# Tuning an antibody Fv against a DUF2089 protein

The target was a DUF2089 domain-containing protein from Spirochaetota, possibly a single domain of it.

Target sequence: MMKTIGCPGCGKKMVIKTLHCAQCDITVTGTFYSHTFGYLDKDSLDFVENFILTRGNMKEMEEILGVSYPTVKSRLDKIIKDLQDIKRNEEN

Starting Fv: VH: EVKLDETGGGLVQPGRPMKLSCVASGFKIEYNDINWVRQSPEKGLEWVAQISSKLVGGETYYSDSVKGRFTISRDDSKSSVYLQMNNLRAEDMGIYYCTSHVDGLTYWGQGTLVTVSA VL: DVVMTQTPLSLPVSLGDQASISCRSSQSLQDSDGTNYLHWYLQKPGQSPKLLIYKASNRFSGVPDRFSGSGSGTDFTLKISRVEAEDLGVYFCSQDYSHPLTFGGGTKLEIK

Co-folded model of the target and the binder:
């Protein structure tokens, strides 16, 4: 599992710009992600982490995030839709 | 103890602005949802706007009837949430309540009256 | 938006009567764990709404046991076993199952 590292200068999410093949010694520069979750913003990733750690317990999510039930539900639905869109685009 | 105190209501002419304030105590406003809900004899209780917990991005949301005219904001240092109401109309008249969702319960302030009169 | 329909709009009673107020929603308010996101409030003249029952059937702290809530899904009921003078006012149901928060039109409990 790849760790998400915040920028030491500003704290924002860093992106992977370089991949290196140790076998061929080829370097590729671009914008890369280690998983489809990599396309999610930091707030969405934090939400998903809490959702897994609470085993999807909605009451605990409300308490941890300081939000009401419909906010937890609508945020989850949006993340699900975003992941579905990401997976569809990857197949293309 | 969770408490919410609204101020800033009063008489205003149509088309003019007004700003409501909500001072919170007993919890941190930056980590809890804050809503404005209004009450009129004609429409009853009606949700107006929300500023969400910073833990989910601190986004703002508005009902269709006020979108583009009202702005919700907060000042964490003063434990305060504001509702800037521009271009007020007769249908905006009513009692405005500040509400917060804290530890699974919804808390209400005492309300502040907004009267819109030509 | 979830439409909340309360009946009756006015409920005249004598002190000591039983009272029953209905709230129906345009869609289910029940989560997969069985929790119903339906709440009951009482608003006395000149006051803000005060929570009575949360999540369909749970009495809020300090609420007398003559108040009870029941129902699930789309149909909910608030019952007052013996009405007292302090119970008079307007009762509202509300839902926070879906954005935006929506409210019933209210039921005025008043003396015959």

Numbering is sequential along each chain. Binder residues are marked VH or VL, and unmarked residues are the target's.

The site centred on a loop, Gly66 to Ser68, and its flanking helices. VH Asp33 hydrogen-bonded to Gly66, Ser68 and Thr71, VH His101 bonded to Glu62, and VL residues gathered around Tyr69 and Pro70.

Every structure and binding outcome here was predicted by computation, not measured. Each design was made from the baseline, the best sequence so far.

## Design 1

VH N32Y + VL D96Y replaced a CDR-H1 asparagine that grazed Gly66 and a CDR-L3 aspartate resting on Pro70. Scored against the target, the variant gave a predicted loss in affinity. No reliable pose emerged, so crowding by either new ring was only a possibility.

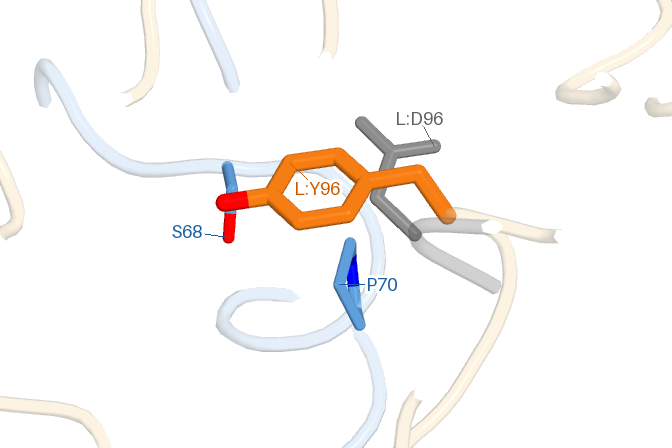
VL D96Y near Ser68 and Pro70, with the old side chain gray, the new one orange and target residues blue. Each close-up shows one of several predicted models, with close polar atoms joined by dashes; the text goes by what most predictions agree on, which may be fewer bonds.

## Design 2

In VH D33S + S53L + G104Y with VL S98Y, VH Asp33 had bonded to the loop and Thr71, and VH Ser53 to the Leu65 backbone. VH Gly104 had no steady contact, and VL Ser98 brushed Pro70 and Lys73.

With these in place, the binder was predicted to underperform the baseline. Its placement was uncertain, but shortening VH Asp33 and removing the VH Ser53 hydroxyl plausibly cost hydrogen bonds.

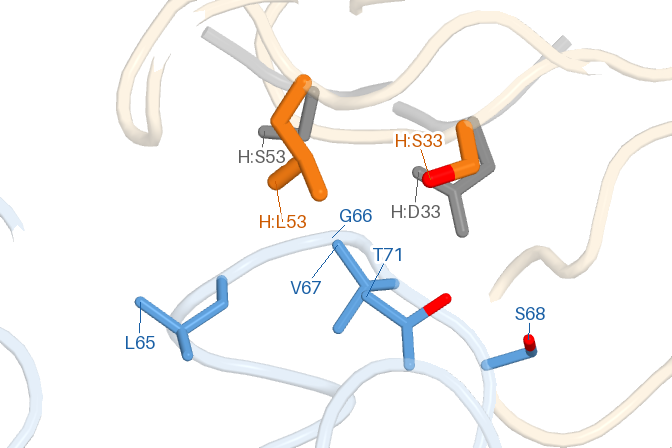
VH D33S + S53L overlaid on the baseline pose, beside Leu65 to Ser68 and Thr71.

## Design 3

VH D33R + L55Y with VL Y37F + S98R revisited VH Asp33 and VL Ser98, and changed VH Leu55, on Leu65, and VL Tyr37, on Tyr69. The variant showed poorer computed binding and no dependable pose. Arginine may be unable to replace the short aspartate that accepted the target's hydrogen bonds.

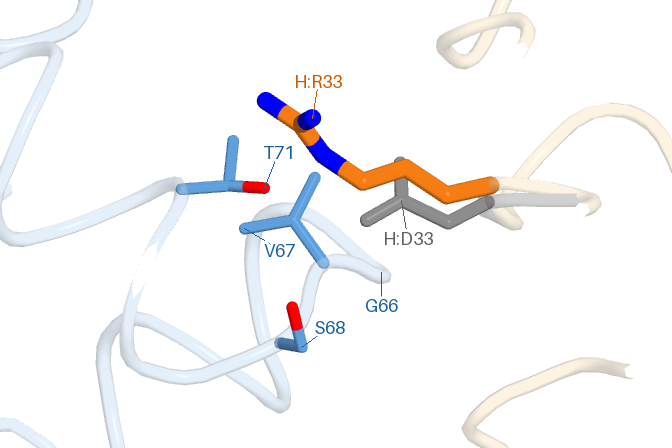
VH D33R overlaid on the baseline pose, beside Gly66, Val67, Ser68 and Thr71.

## Design 4

VH Y31N + N32H with VL D33Y + H99W changed two CDR-H1 residues skimming Gly66, a CDR-L1 aspartate without steady contact, and VL His99, which touched Pro70 and bonded to Thr71. Predicted affinity stood above that of the baseline, and all four were carried forward.

VL Trp99 covered Pro70, Thr71 and Ser74, VL Tyr33 reached Asn57, and VH His32 settled on Gly66. Broader packing may have outweighed the hydrogen bonds lost to Thr71, Leu65 and Tyr69.

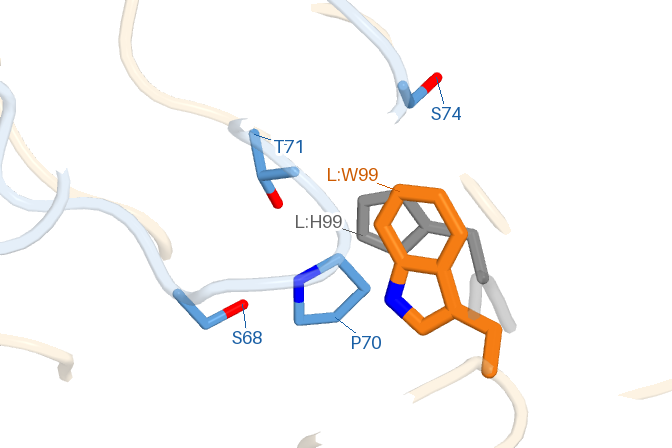
VL H99W with Ser68, Pro70, Thr71 and Ser74.

## Design 5

VH L55Y + VL Y97L exchanged side chains lying on Leu65 and Tyr69, respectively. The variant showed improved binding in the model and became the baseline.

VL Leu97 still met Tyr69, while VH Tyr55 only grazed Asp43. VH His32 gained a hydrogen bond to the Gly66 backbone, but VL Asp96 now sat near the like-charged Glu62. These mixed changes did not clearly explain the gain.

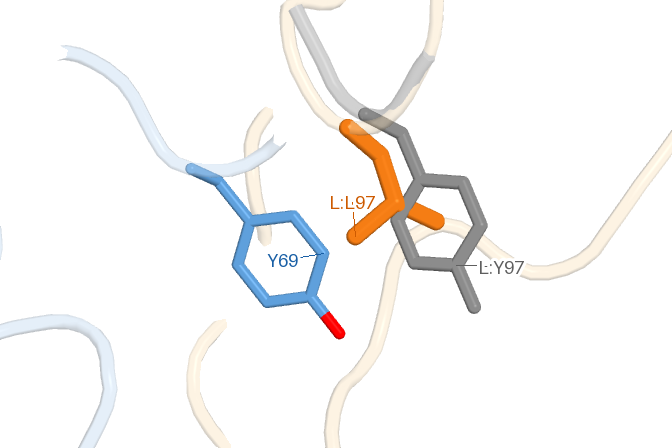
VL Y97L beside Tyr69.

## Design 6

VH S53E + G57F enlarged two CDR-H2 residues that lightly touched Val67 and Arg75, respectively. The prediction was a large loss in affinity, without a trustworthy pose. This turn may need small residues, since glycine permits backbone angles that others resist.

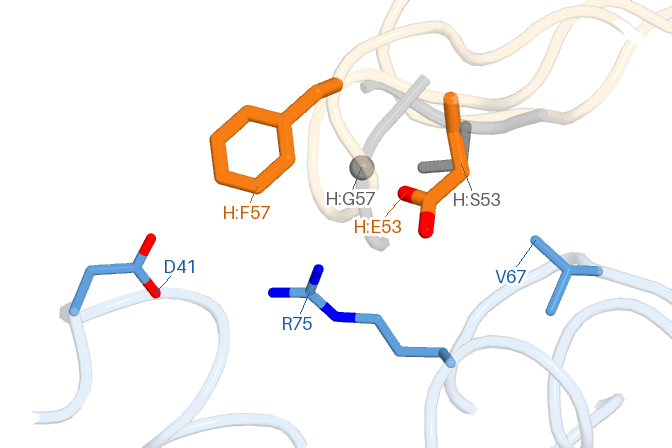
VH S53E + G57F overlaid on the baseline pose, near Asp41, Val67 and Arg75.

## Design 7

VH H32T with VL D31F + T35Y + L97F altered the histidine bonded to Gly66 and three VL residues. VL Asp31 brushed Met58 and Tyr69, VL Thr35 lay on Lys59, and VL Leu97 on Tyr69.

The binder was predicted to underperform the baseline badly and could not be placed reliably. Three added rings may have overfilled the space around Lys59 and Tyr69.

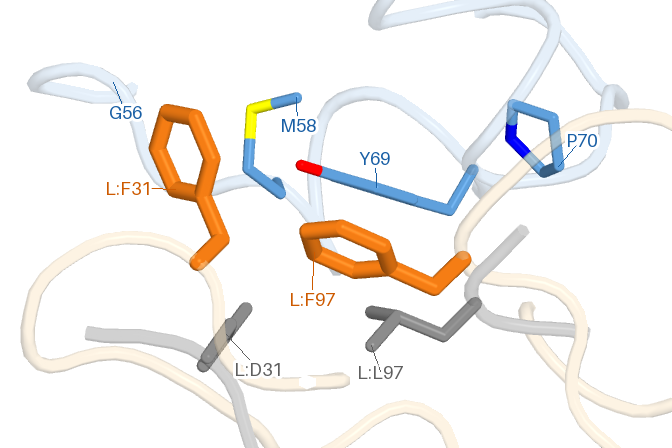
VL D31F + L97F with Gly56, Met58, Tyr69 and Pro70.

## Design 8

The substitutions were VH K54R + H101N with VL T35E + W99L. VH Lys54 had no steady contact, while VH His101, in CDR-H3, bonded to Glu62 and the Val67 backbone. VL Thr35 met Lys59, and VL Trp99 spanned Pro70 to Ser74.

The variant showed much poorer predicted binding, and its pose was unresolved. Removing two central rings probably sacrificed packing.

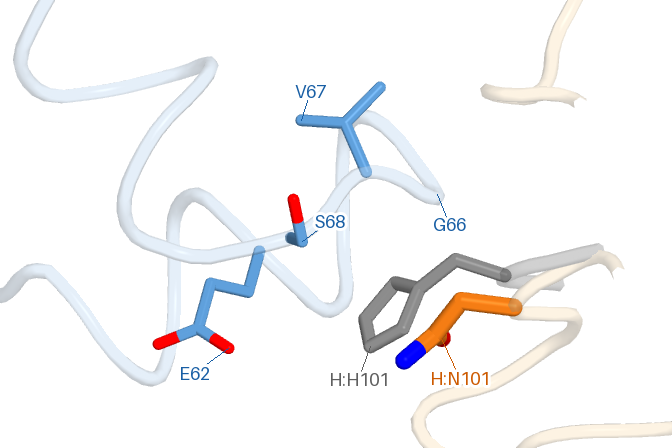
VH H101N with Glu62, Gly66, Val67 and Ser68.

## Design 9

VH H32Y + G57R with VL T35Y + S98T changed residues bonded to Gly66, grazing Arg75, resting on Lys59 and brushing Pro70, respectively. Computed affinity fell far below the baseline's.

VH Arg57 formed salt bridges with Asp41 and Asp43 but approached the positive Arg75. VH Tyr32 packed on Gly66 without the hydrogen bond, and VH His101 lost its bond to Val67. Repulsion or strain from replacing glycine may have outweighed the new bridges.

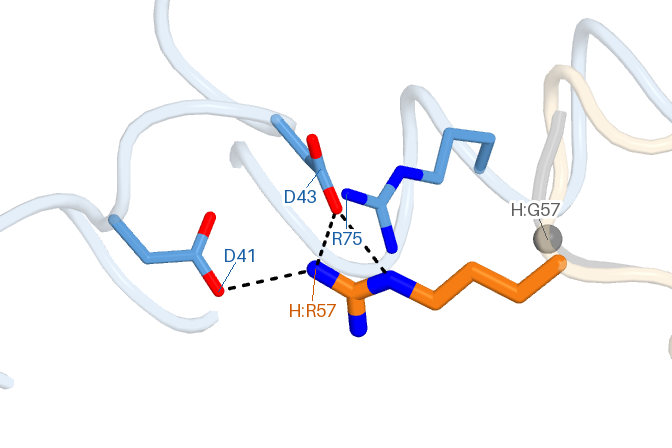
VH G57R near Asp41, Asp43 and Arg75, with the old binder overlaid on the new pose.

## Design 10

VH D33Q + V56Y + H101R + D103Y replaced both loop-bonding residues VH Asp33 and VH His101, a valine on Arg75, and an aspartate skimming Glu63. Modelled binding was sharply reduced, with no credible pose. Losing the hydrogen bonds of VH Asp33 was again a plausible cause, though not an isolated one.

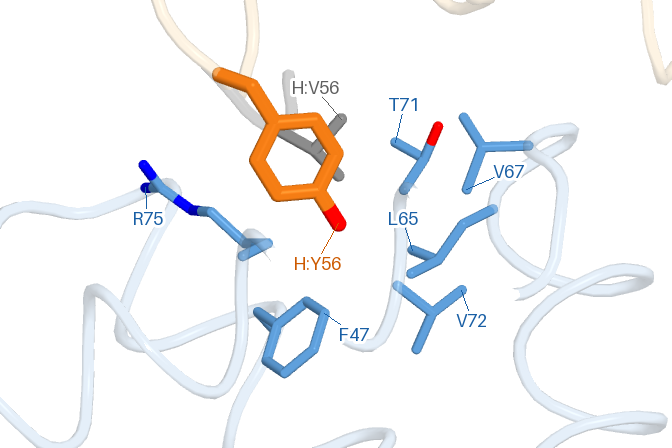
VH V56Y overlaid on the baseline pose, among Phe47, Leu65, Val67, Thr71, Val72 and Arg75.

## Design 11

VH H101F with VL D31S + Y37I + L101M changed that CDR-H3 histidine and VL Tyr37, which bonded to the Lys59 backbone and packed on Tyr69. VL Asp31 and VL Leu101 made only glancing contacts.

The variant gave a large predicted loss in affinity and no settled pose. Isoleucine lacks the ring and hydroxyl of VL Tyr37, which may have mattered.

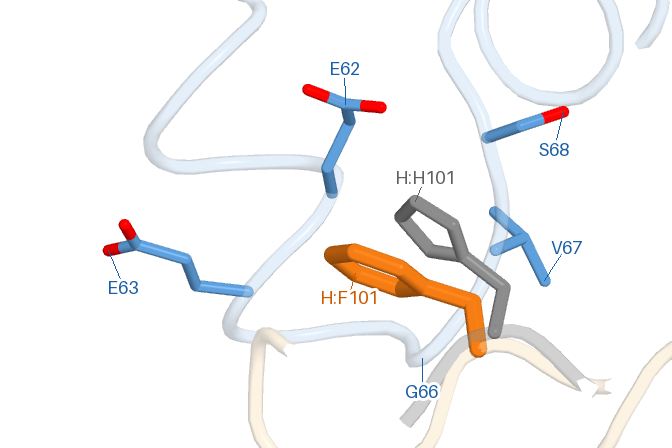
VH H101F overlaid on the baseline pose, near Glu62, Glu63 and Gly66 to Ser68.

## Design 12

VH N31Y + V56I + H101F with VL W99H restored two starting residues, one grazing Leu65 and Gly66, the other in place of the tryptophan over Pro70 to Ser74. It also changed the valine on Arg75 and the histidine bonded to Glu62. The binder was predicted to underperform the baseline.

VH Ile56 added contacts with Leu65 and Val67, and VH Phe101 packed without hydrogen bonding. VH His32 lost its bond to Gly66. VL His99 touched only Pro70, suggesting that tryptophan's reach had been useful.

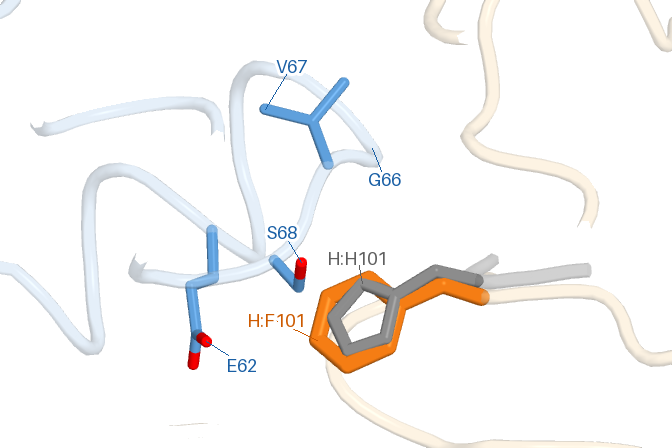
VH H101F against Glu62, Gly66, Val67 and Ser68.

## Design 13

VH H32R + H101F + V102Y with VL D96E replaced the histidines bonded to Gly66 and Glu62, a valine without steady contact, and the aspartate near Glu62. The variant showed better predicted binding and became the baseline.

VL Glu96, one carbon longer, packed on Ser68 and Tyr69 and bonded to the Tyr69 backbone, though it remained near Glu62. That reach may have driven the gain. VH Arg32 lay on Gly66, VH Phe101 on Val67 and Ser68, and VH Tyr102 made no steady contact. The histidines' hydrogen bonds appeared dispensable here.

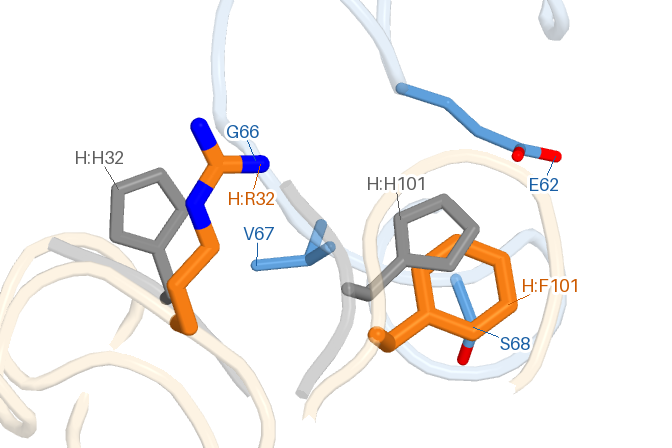
VH H101F + H32R with Glu62, Gly66, Val67 and Ser68.

## Design 14

VL Y37M + E96I replaced two residues that packed on Tyr69 and bonded to the backbones of Lys59 and Tyr69, respectively. Predicted affinity stood far below the baseline's, and the pose was uncertain. Neither nonpolar side chain could supply those bonds, which probably outweighed any relief from repulsion by Glu62.

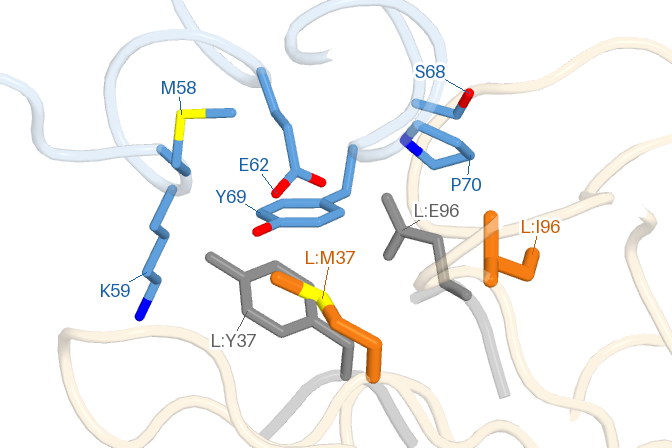
VL E96I + Y37M with Met58, Lys59, Glu62 and Ser68 to Pro70.

## Design 15

VH N31Q + VL L97V changed an asparagine brushing Leu65 and Gly66 and the leucine on Tyr69. Modelled binding was essentially unchanged, so the baseline stayed. VH Gln31 remained peripheral and VL Val97 only grazed Tyr69 and Pro70, suggesting some tolerance at both positions.

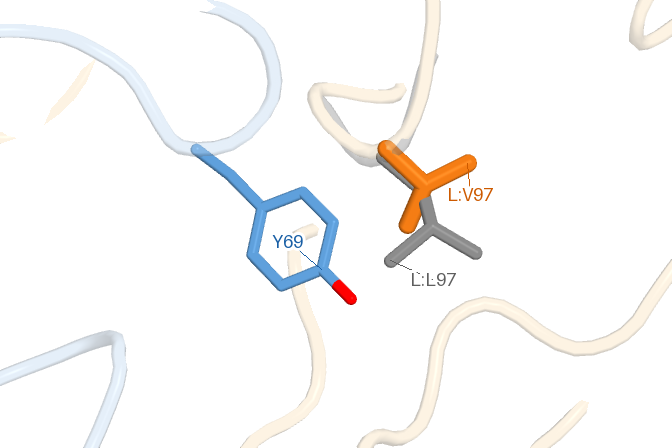
VL L97V beside Tyr69.

## What the target favors

Design 13 was the best overall, combining its substitutions with those retained from designs 4 and 5. It was predicted to bind far better than the start, with moderate confidence in the interface.

Final Fv: VH: EVKLDETGGGLVQPGRPMKLSCVASGFKIENRDINWVRQSPEKGLEWVAQISSKYVGGETYYSDSVKGRFTISRDDSKSSVYLQMNNLRAEDMGIYYCTSFYDGLTYWGQGTLVTVSA VL: DVVMTQTPLSLPVSLGDQASISCRSSQSLQDSYGTNYLHWYLQKPGQSPKLLIYKASNRFSGVPDRFSGSGSGTDFTLKISRVEAEDLGVYFCSQELSWPLTFGGGTKLEIK

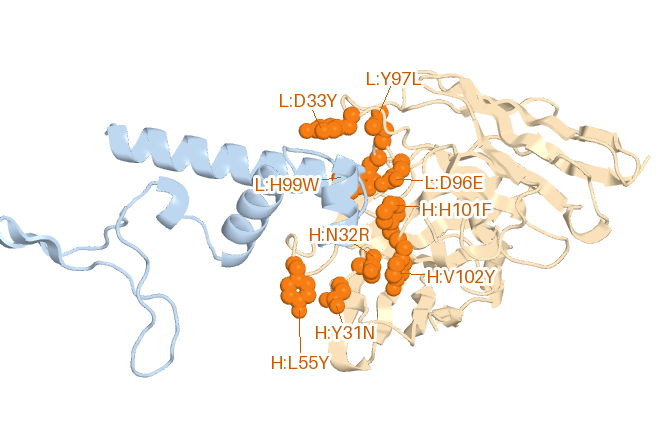
The final complex, with the target pale blue, the binder pale orange and side chains changed from the start as orange spheres.

Substitutions always came in groups, so individual preferences remain inferences. The predictions favored three hydrogen-bonding anchors: aspartate at VH 33 for Ser68 and Thr71, tyrosine at VL 37 for the Lys59 backbone, and glutamate at VL 96 for the Tyr69 backbone.

Around these, they favored broad rings: tryptophan at VL 99 over Pro70, Thr71 and Ser74, phenylalanine or histidine at VH 101 on Val67 and Ser68, and tyrosine at VL 33 by Asn57. A modest aliphatic residue suited VL 97.

They disfavored designs that removed an anchor, shrank VL Trp99, or enlarged VH Ser53, VH Gly57 or VL Thr35, even when new salt bridges formed.